How can a small protein grip a surface where charged side chains crowd around a few nonpolar ones? Charges are costly to pull out of water, while nonpolar groups need a close fit. That was the problem posed by this site on small ribosomal subunit protein uS8, from an unclassified Parcubacteria group organism. All structures and binding effects here were model predictions, and experiments might show otherwise.

The target: MTDTISDMFNRIKSAQAVSKETVMVPFSNLKYEIAKILQKEGFIEKVEKKGRSSKKIMDIVLKYNDKKPVISGIKRISKSGQRVYIRSKKIRKVKEGYGVAIVSTPKGLMTDKEAKKARFGGEIICEIW

The starting minibinder: DNEREEIKKQYDRVKREYENSKRIIKRLQKELERAMEHVGEDDPEVIRLQEEIYINIQRNYQIKDELDDLEDLLEQ

The predicted pose of the binder on its target:
Amino acid sequence: MTDTISDMFNRIKSAQAVSKETVMVPFSNLKYEIAKILQKEGFIEKVEKKGRSSKKIMDIVLKYNDKKPVISGIKRISKSGQRVYIRSKKIRKVKEGYGVAIVSTPKGLMTDKEAKKARFGGEIICEIW
Amino acid sequence: DNEREEIKKQYDRVKREYENSKRIIKRLQKELERAMEHVGEDDPEVIRLQEEIYINIQRNYQIKDELDDLEDLLEQ
């Protein structure tokens, strides 16, 4: 496993495929911030930090509408260490506006809409729809 | 006992690095704000500052994770 953010997304997709209520993901502050944005945008019910020391995890409560996952897809876009600056004007809508992108900007992680409004460029971390 | 003392020294060092990382980010954000008062998003200096801030923010996350792990070890 070469990308811990991709690991989180794979765990979410696998859990959704079998209709699990929750999924456990190893903790990191970056992954936690991503999950908090997913919660704010309505893609998950909540995320909680649990455990301590080497067993620290994030417990993600998944969200379903009529037995169907709210998250239809998640795509890892950029990898750390291979970033290219993307201007705010070039940030494109995800799935014609039905989805969101998470962008790393000078003010931190935010959605594509927030970054465009604030006129911050950055690296697109992922797209969720 | 010696192991705990070594962990405490590492904690103190990483804590200072974390605080320094925050100061660097704040300084760069202020420079960005000043630059954007006079030039637009496409200016090379604005682009340079944004990239530098991004790199430092990513490093700050890594340092915070290391610090959290050391705090957990000291609490055992």
């Amino acid at each position: 496993m070469t990308d811990t953010i991709s690991d989180m997304f794979n765990r979410i997709k696998s859990a959704q495929a079998v209709s699990k209520e929750t999924v456990m993901v190893p903790f990191s502050n970056l992954k936690y911030e991503i999950a908090k944005i997913l919660q704010k945008e309505g893609f998950i019910e909540k995320v909680e930090k649990k455990g301590r020391s080497s067993k620290k995890i994030m417990d993600i409560v998944l969200k379903y509408n009529d037995k169907k996952p709210v998250i239809s897809g998640i795509k890892r876009i950029s990898k750390s260490g291979q970033r290219v600056y993307i201007r705010s004007k070039k940030i494109r809508k995800v799935k014609e506006g039905y989805g969101v992108a998470i962008v790393s900007t000078p003010k931190g992680l935010m959605t594509d809409k927030e970054a465009k409004k604030a006129r911050f460029g950055g690296e697109i971390i992922c797209e969720i729809w | 006992d010696n192991e705990r003392e070594e962990i405490k020294k590492q904690y103190d060092r990483v804590k200072r690095e974390y605080e320094n990382s925050k100061r660097i980010i704040k300084r760069l954000q202020k420079e960005l704000e000043r630059a954007m008062e006079h030039v637009g998003e496409d200016d090379p200096e604005v682009i340079r500052l944004q990239e530098e801030i991004y790199i430092n923010i990513q490093r700050n996350y890594q340092i915070k994770d290391e610090l959290d792990d050391l705090e957990d070890l000291l609490e055992q």

The binder's second helix ran from the target's Tyr85 and Pro106, past Asn29, to Ser53. A script chose the changes, and each variant was compared with its parent, the best design up to then.

## Variant 1

With p.Glu41Tyr + p.Glu51Gln + p.Leu73Met + p.Gln76Thr, the binder was predicted to bind more weakly. Its Glu41 had packed against the target's Arg87 and hydrogen-bonded to Ser88, whereas tyrosine only grazed Lys89. The other positions had hardly been engaged, so the loosened loop was the likeliest cause. The starting design remained the parent.

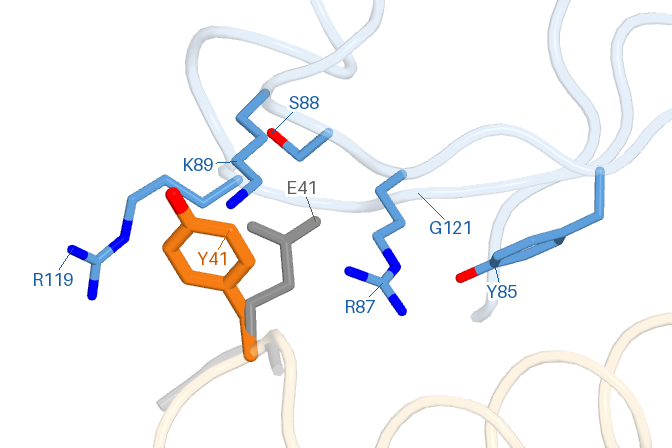
p.Glu41Tyr near the target's Arg87, Ser88 and Lys89, with the old side chain gray, the new one orange and target residues blue. Each close-up shows one of several predicted models, with close polar atoms joined by dashes; the text follows the consensus of the predictions, so the two can differ.

## Variant 2

The single change p.Tyr54Ile was predicted to boost binding greatly. Tyrosine had reached the target's Arg83, Ser104 and Glu123, hydrogen-bonding to the last. Isoleucine gave up that bond and nestled against Tyr85, Ser104, Thr105, Pro106 and Gly122. A compact, branched hydrocarbon apparently suited this patch better than a long polar ring. This variant became the parent.

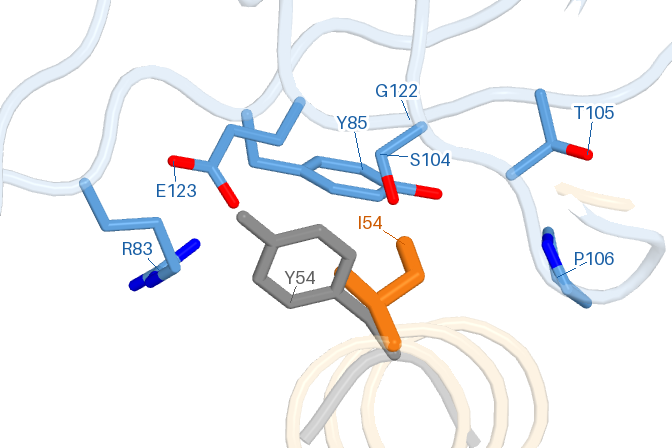
p.Tyr54Ile among the target's Tyr85, Ser104, Pro106 and Glu123.

## Variant 3

The modelled interaction got stronger with p.Pro44Asp + p.Glu51Lys. Binder position 44 made no lasting contact either way, and Lys51 still leaned on the target's Tyr85 but lacked glutamate's salt bridge to Arg83. Those contacts did not explain the gain. Elsewhere, the binder's Met36 met the target's Phe120, and its Glu41 traded Ser88 for Arg119, which may have helped. Both changes were kept.

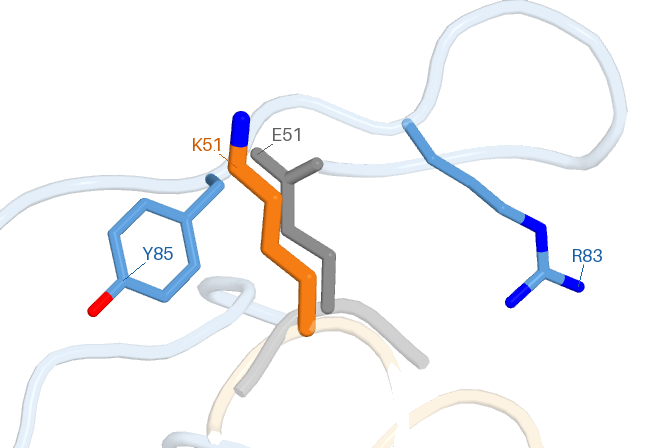
p.Glu51Lys beside the target's Arg83 and Tyr85.

## Variant 4

On its own, p.Gln76Glu left predicted binding about the same. The binder's last residue went from no steady contact to brushing the target's Arg52 and Ser53, probably too loosely to matter. The parent stayed.

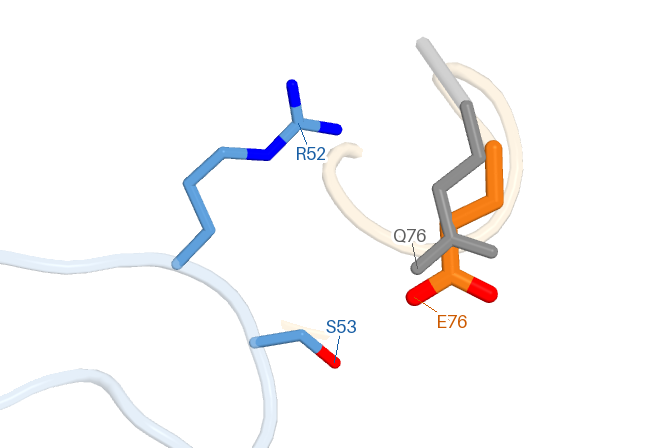
p.Gln76Glu near the target's Arg52 and Ser53.

## Variant 5

Together, p.Gln50Met + p.Ile54Tyr + p.Tyr61Leu + p.Asp68Glu were predicted to destabilize the complex severely. The binder's Tyr54 regained its bond to the target's Glu123 but abandoned Tyr85 and Pro106. Met50 lost glutamine's hydrogen bonds, Leu61 no longer reached the target's Glu33, and Glu68 added a salt bridge to Lys56. Given variant 2, the reversal at 54 was the main suspect. Nothing was kept.

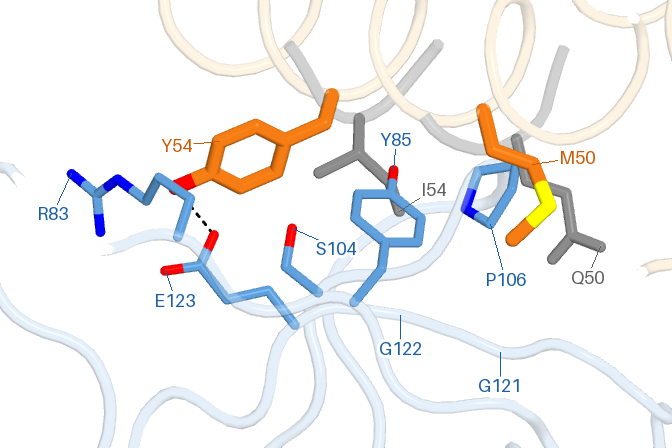
p.Ile54Tyr and p.Gln50Met around the target's Tyr85, Pro106 and Glu123.

## Variant 6

For p.Met36Glu + p.Ile54Ser + p.Lys64Ser + p.Gln76Glu, the predicted effect was strongly negative. The binder's Glu36 let go of the target's Arg119 and Phe120, and Ser54 retained only Tyr85 from isoleucine's patch. New polar links, from binder Ser54, Ser64 and Glu76 to target Glu123, Asn29 and Arg52 respectively, seemingly could not repay the lost nonpolar burial. The parent stood.

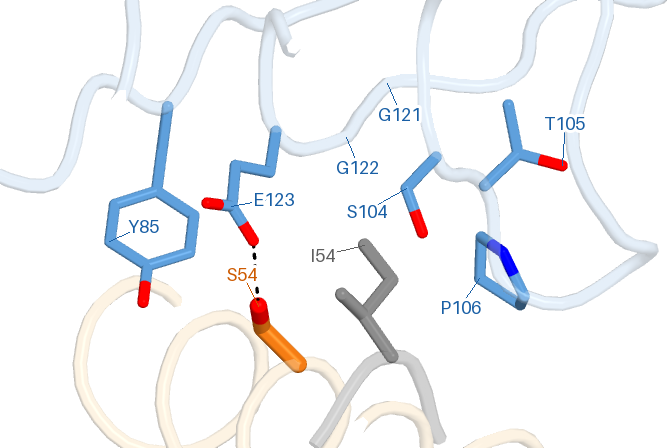
p.Ile54Ser with the target's Tyr85, Pro106 and Glu123.

## Variant 7

The change p.Ile47Val made little difference to predicted binding. One carbon shorter, valine lost its packing against the target's Arg87 but still rested on Tyr85, perhaps the more useful partner. Isoleucine was retained.

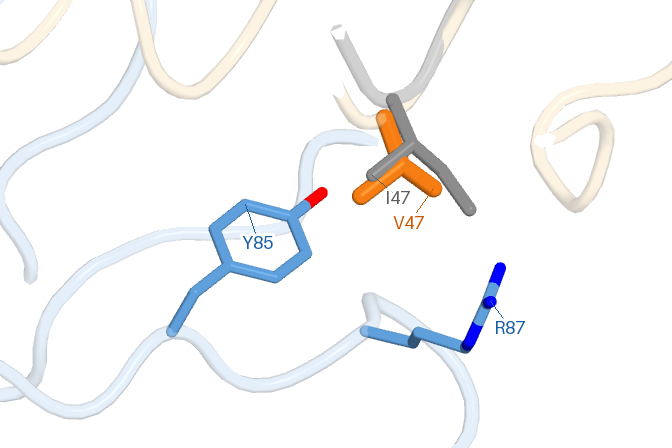
p.Ile47Val next to the target's Tyr85 and Arg87.

## Variant 8

With p.Asp42Glu + p.Tyr61Arg, the modelled interaction was essentially unchanged. The binder's Glu42 kept a salt bridge to the target's Arg87, though it now merely packed against Lys89. Arg61 lay on the target's Asn29 and Leu30 as tyrosine had, and paired with Glu33. Its long chain could plausibly stand in for the ring, but neither change was adopted.

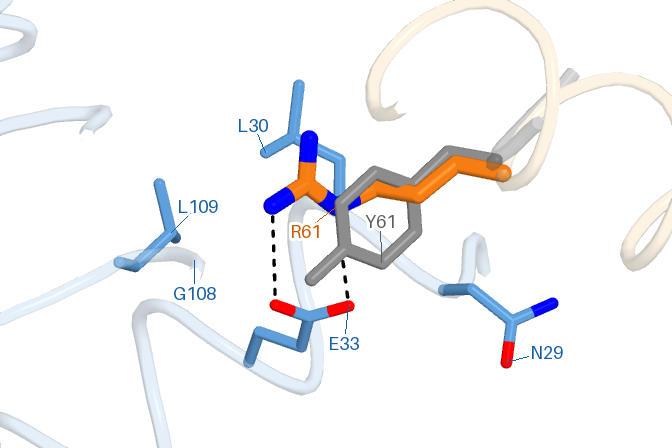
p.Tyr61Arg by the target's Asn29, Leu30 and Glu33.

## Variant 9

The combination p.Ile54Leu + p.Tyr61His + p.Asp72Glu + p.Glu75His was predicted to diminish binding sharply. Leu54 touched the same target residues as isoleucine, and His61 added a hydrogen bond to the target's Glu33. However, binder position 72 lost its bonds to the target's Ser53 backbone and Lys56, and position 75 its salt bridge to Arg52. Those losses or a poorer leucine fit could have been responsible. The parent was unchanged.

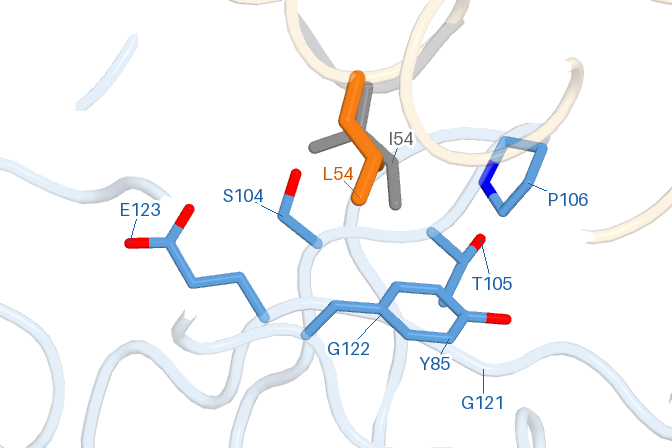
p.Ile54Leu against the target's Tyr85, Thr105 and Pro106.

## Variant 10

A binder carrying p.Glu41Pro + p.Gln50Met + p.Asp69Tyr + p.Gln76Glu was predicted to bind more tightly. Pro41 packed against the target's Arg119 in place of a salt bridge, and Met50 exchanged hydrogen bonds for contact with Phe120 while keeping Tyr85 and Pro106. Tyr69 covered the target's Ser53 and Ser54, and Glu76 bonded to Arg52 and Ser53. Broader packing may have helped, but no change could take sole credit: Glu76 alone had been neutral, and Met50 had also appeared in variant 5. All were carried forward.

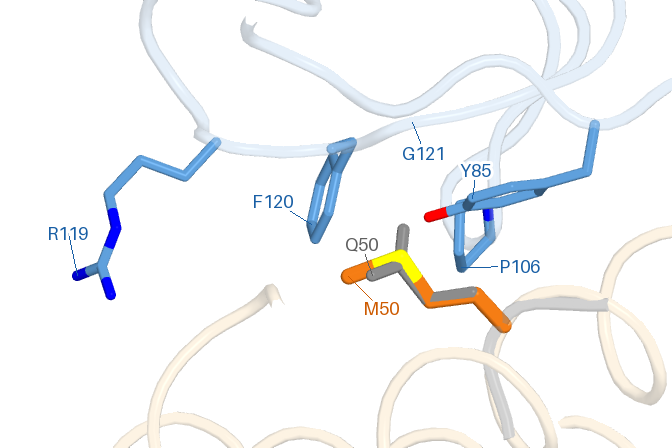
p.Gln50Met among the target's Tyr85, Pro106 and Phe120.

## Variant 11

The predicted effect of p.Glu5Arg + p.Lys30Arg was neutral. Neither binder position touched the target steadily, before or after, which probably explained the indifference. The parent stayed.

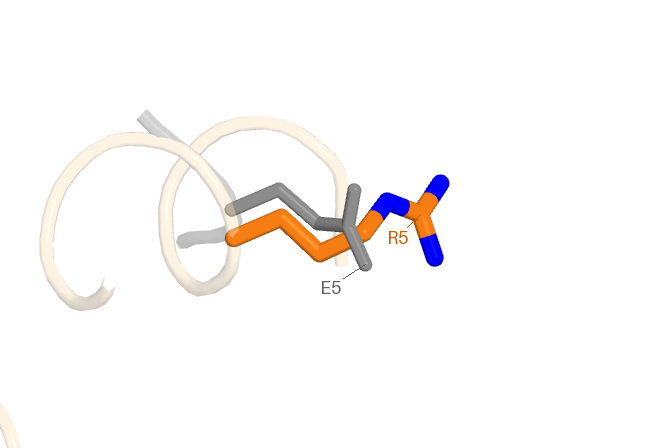
p.Glu5Arg, with no target residue near enough to be drawn.

## Variant 12

The modelled interaction got much weaker with p.Met36Gln + p.Lys51Ser + p.Gln58Asn + p.Lys64Ala. The binder's Gln36 left the target's Arg119 and Phe120, while the shorter Ser51 and Ala64 only skimmed Tyr85 and Asn29. Asn58 lost the hydrogen bond to the target's Arg83, but that bond had also vanished in the neutral variants 4, 7 and 11. Lost packing was therefore the likelier explanation, and the changes were dropped.

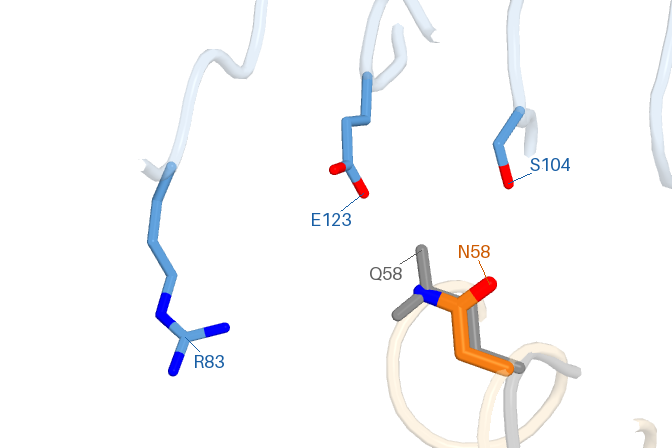
p.Gln58Asn near the target's Arg83, Ser104 and Glu123.

## Variant 13

Introducing p.Glu31Arg + p.Gln62Asp neither boosted nor diminished predicted binding appreciably. Both altered charge, but at binder positions without steady target contact in either form. Neither was kept.

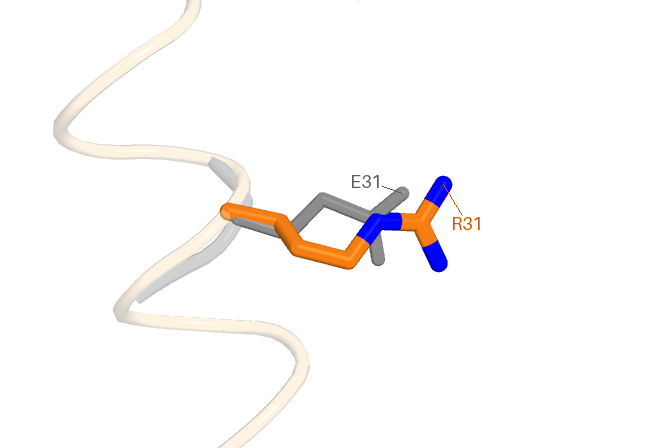
p.Glu31Arg, too far from the target for any of its residues to be drawn.

## Variant 14

The set p.Leu32His + p.Ile57Val + p.Lys64Arg + p.Asp65His was predicted to destabilize the complex markedly. The binder's Asp65 had packed against the target's Ser28 and hydrogen-bonded to the backbone and side chain of Asn29. A small carboxylate is well suited to accepting such bonds, and histidine made none. Arg64 scarcely reached the target's Asn29 and Val57 lost Pro106, although His32 kept it and added Phe120. The blame may have been shared, and the parent stood.

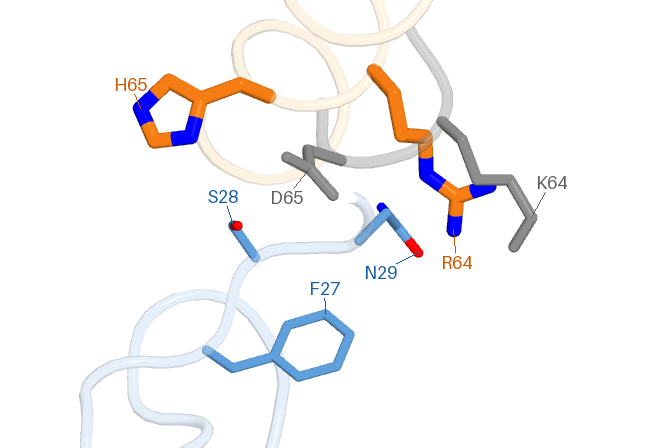
p.Asp65His and p.Lys64Arg beside the target's Phe27, Ser28 and Asn29.

## Variant 15

With p.Asp42Asn + p.Met50Gln + p.Asp65Gln + p.Glu75Ile, the binder was predicted to bind far more weakly. Uncharged Asn42 lost the salt bridge to the target's Lys89, and Gln50 gave up Tyr85 and Phe120 while bonding to the Gly121 backbone. Position 75 remained marginal. Gln65 lost the target's Asn29, and the binder's nearby Asp68 and Tyr69 also disengaged, suggesting that Asp65 had anchored this stretch. Nothing was carried forward.

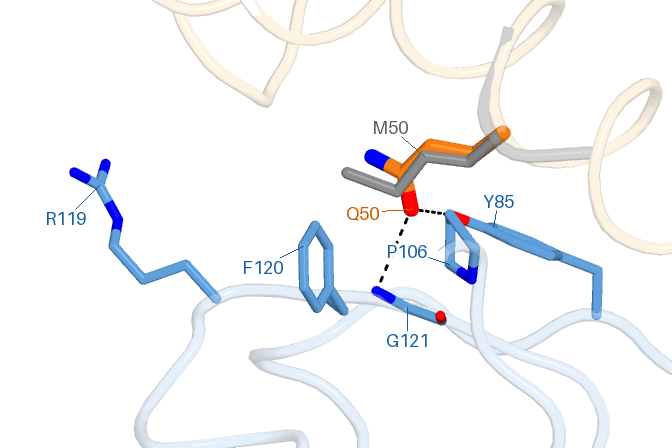
p.Met50Gln with the target's Tyr85, Pro106, Phe120 and Gly121.

## Variant 16

The pair p.Asp42Glu + p.Ile54Ser was predicted to diminish binding greatly. The binder's Glu42 exchanged its salt bridge to the target's Lys89 for packing and a backbone hydrogen bond to Arg87. Ser54 hydrogen-bonded to the target's Ser104 but lost all of isoleucine's packing. Since Glu42 had been tolerated in variant 8, serine was the probable cause. The parent stayed.

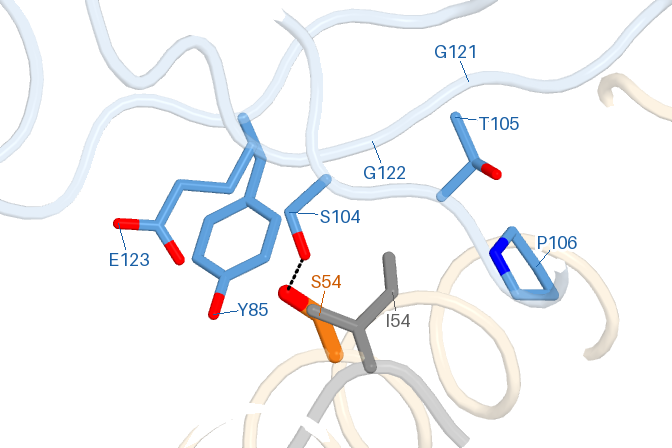
p.Ile54Ser facing the target's Tyr85, Ser104 and Pro106.

## The design and its site

Variant 10 was the best overall, predicted to bind far more tightly than the start, with a confidently modelled interface. It carried p.Glu41Pro + p.Pro44Asp + p.Gln50Met + p.Glu51Lys + p.Tyr54Ile + p.Asp69Tyr + p.Gln76Glu.

Its sequence: DNEREEIKKQYDRVKREYENSKRIIKRLQKELERAMEHVGPDDDEVIRLMKEIIINIQRNYQIKDELDYLEDLLEE

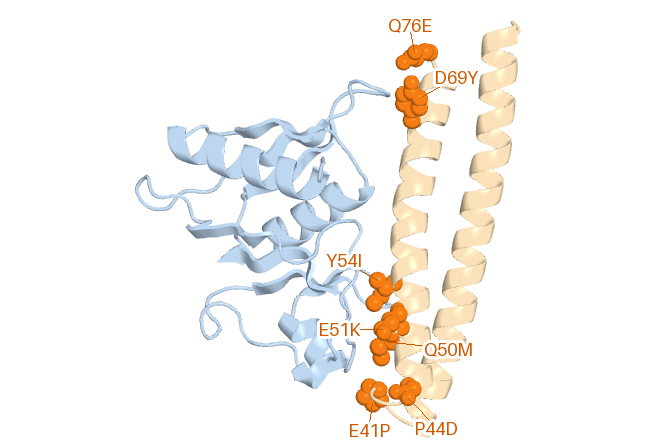
The whole final complex, with the target pale blue, the binder pale orange and side chains that differ from the start as orange spheres.

Above all, the predictions favored compact nonpolar packing on the target's Tyr85 and Pro106. Isoleucine at binder position 54 was the only gain traced to a single change. Around it, the binder's Leu32, Met36, Ile47, Met50, Ile53 and Ile57 extended the cover across those residues and Phe120.

Farther along, the predictions favored short acidic side chains, on evidence from combined changes: binder Asp65 at the target's Asn29, and Asp72 at Ser53 and Lys56. Binder position 61 accepted tyrosine or arginine over the target's Leu30 and Glu33, and position 42 accepted either acid near Lys89.

They argued against tyrosine or serine at binder position 54, polar replacements for Met36, and histidine or glutamine at 65. On this target, an extra hydrogen bond did not appear to make up for lost packing at the core.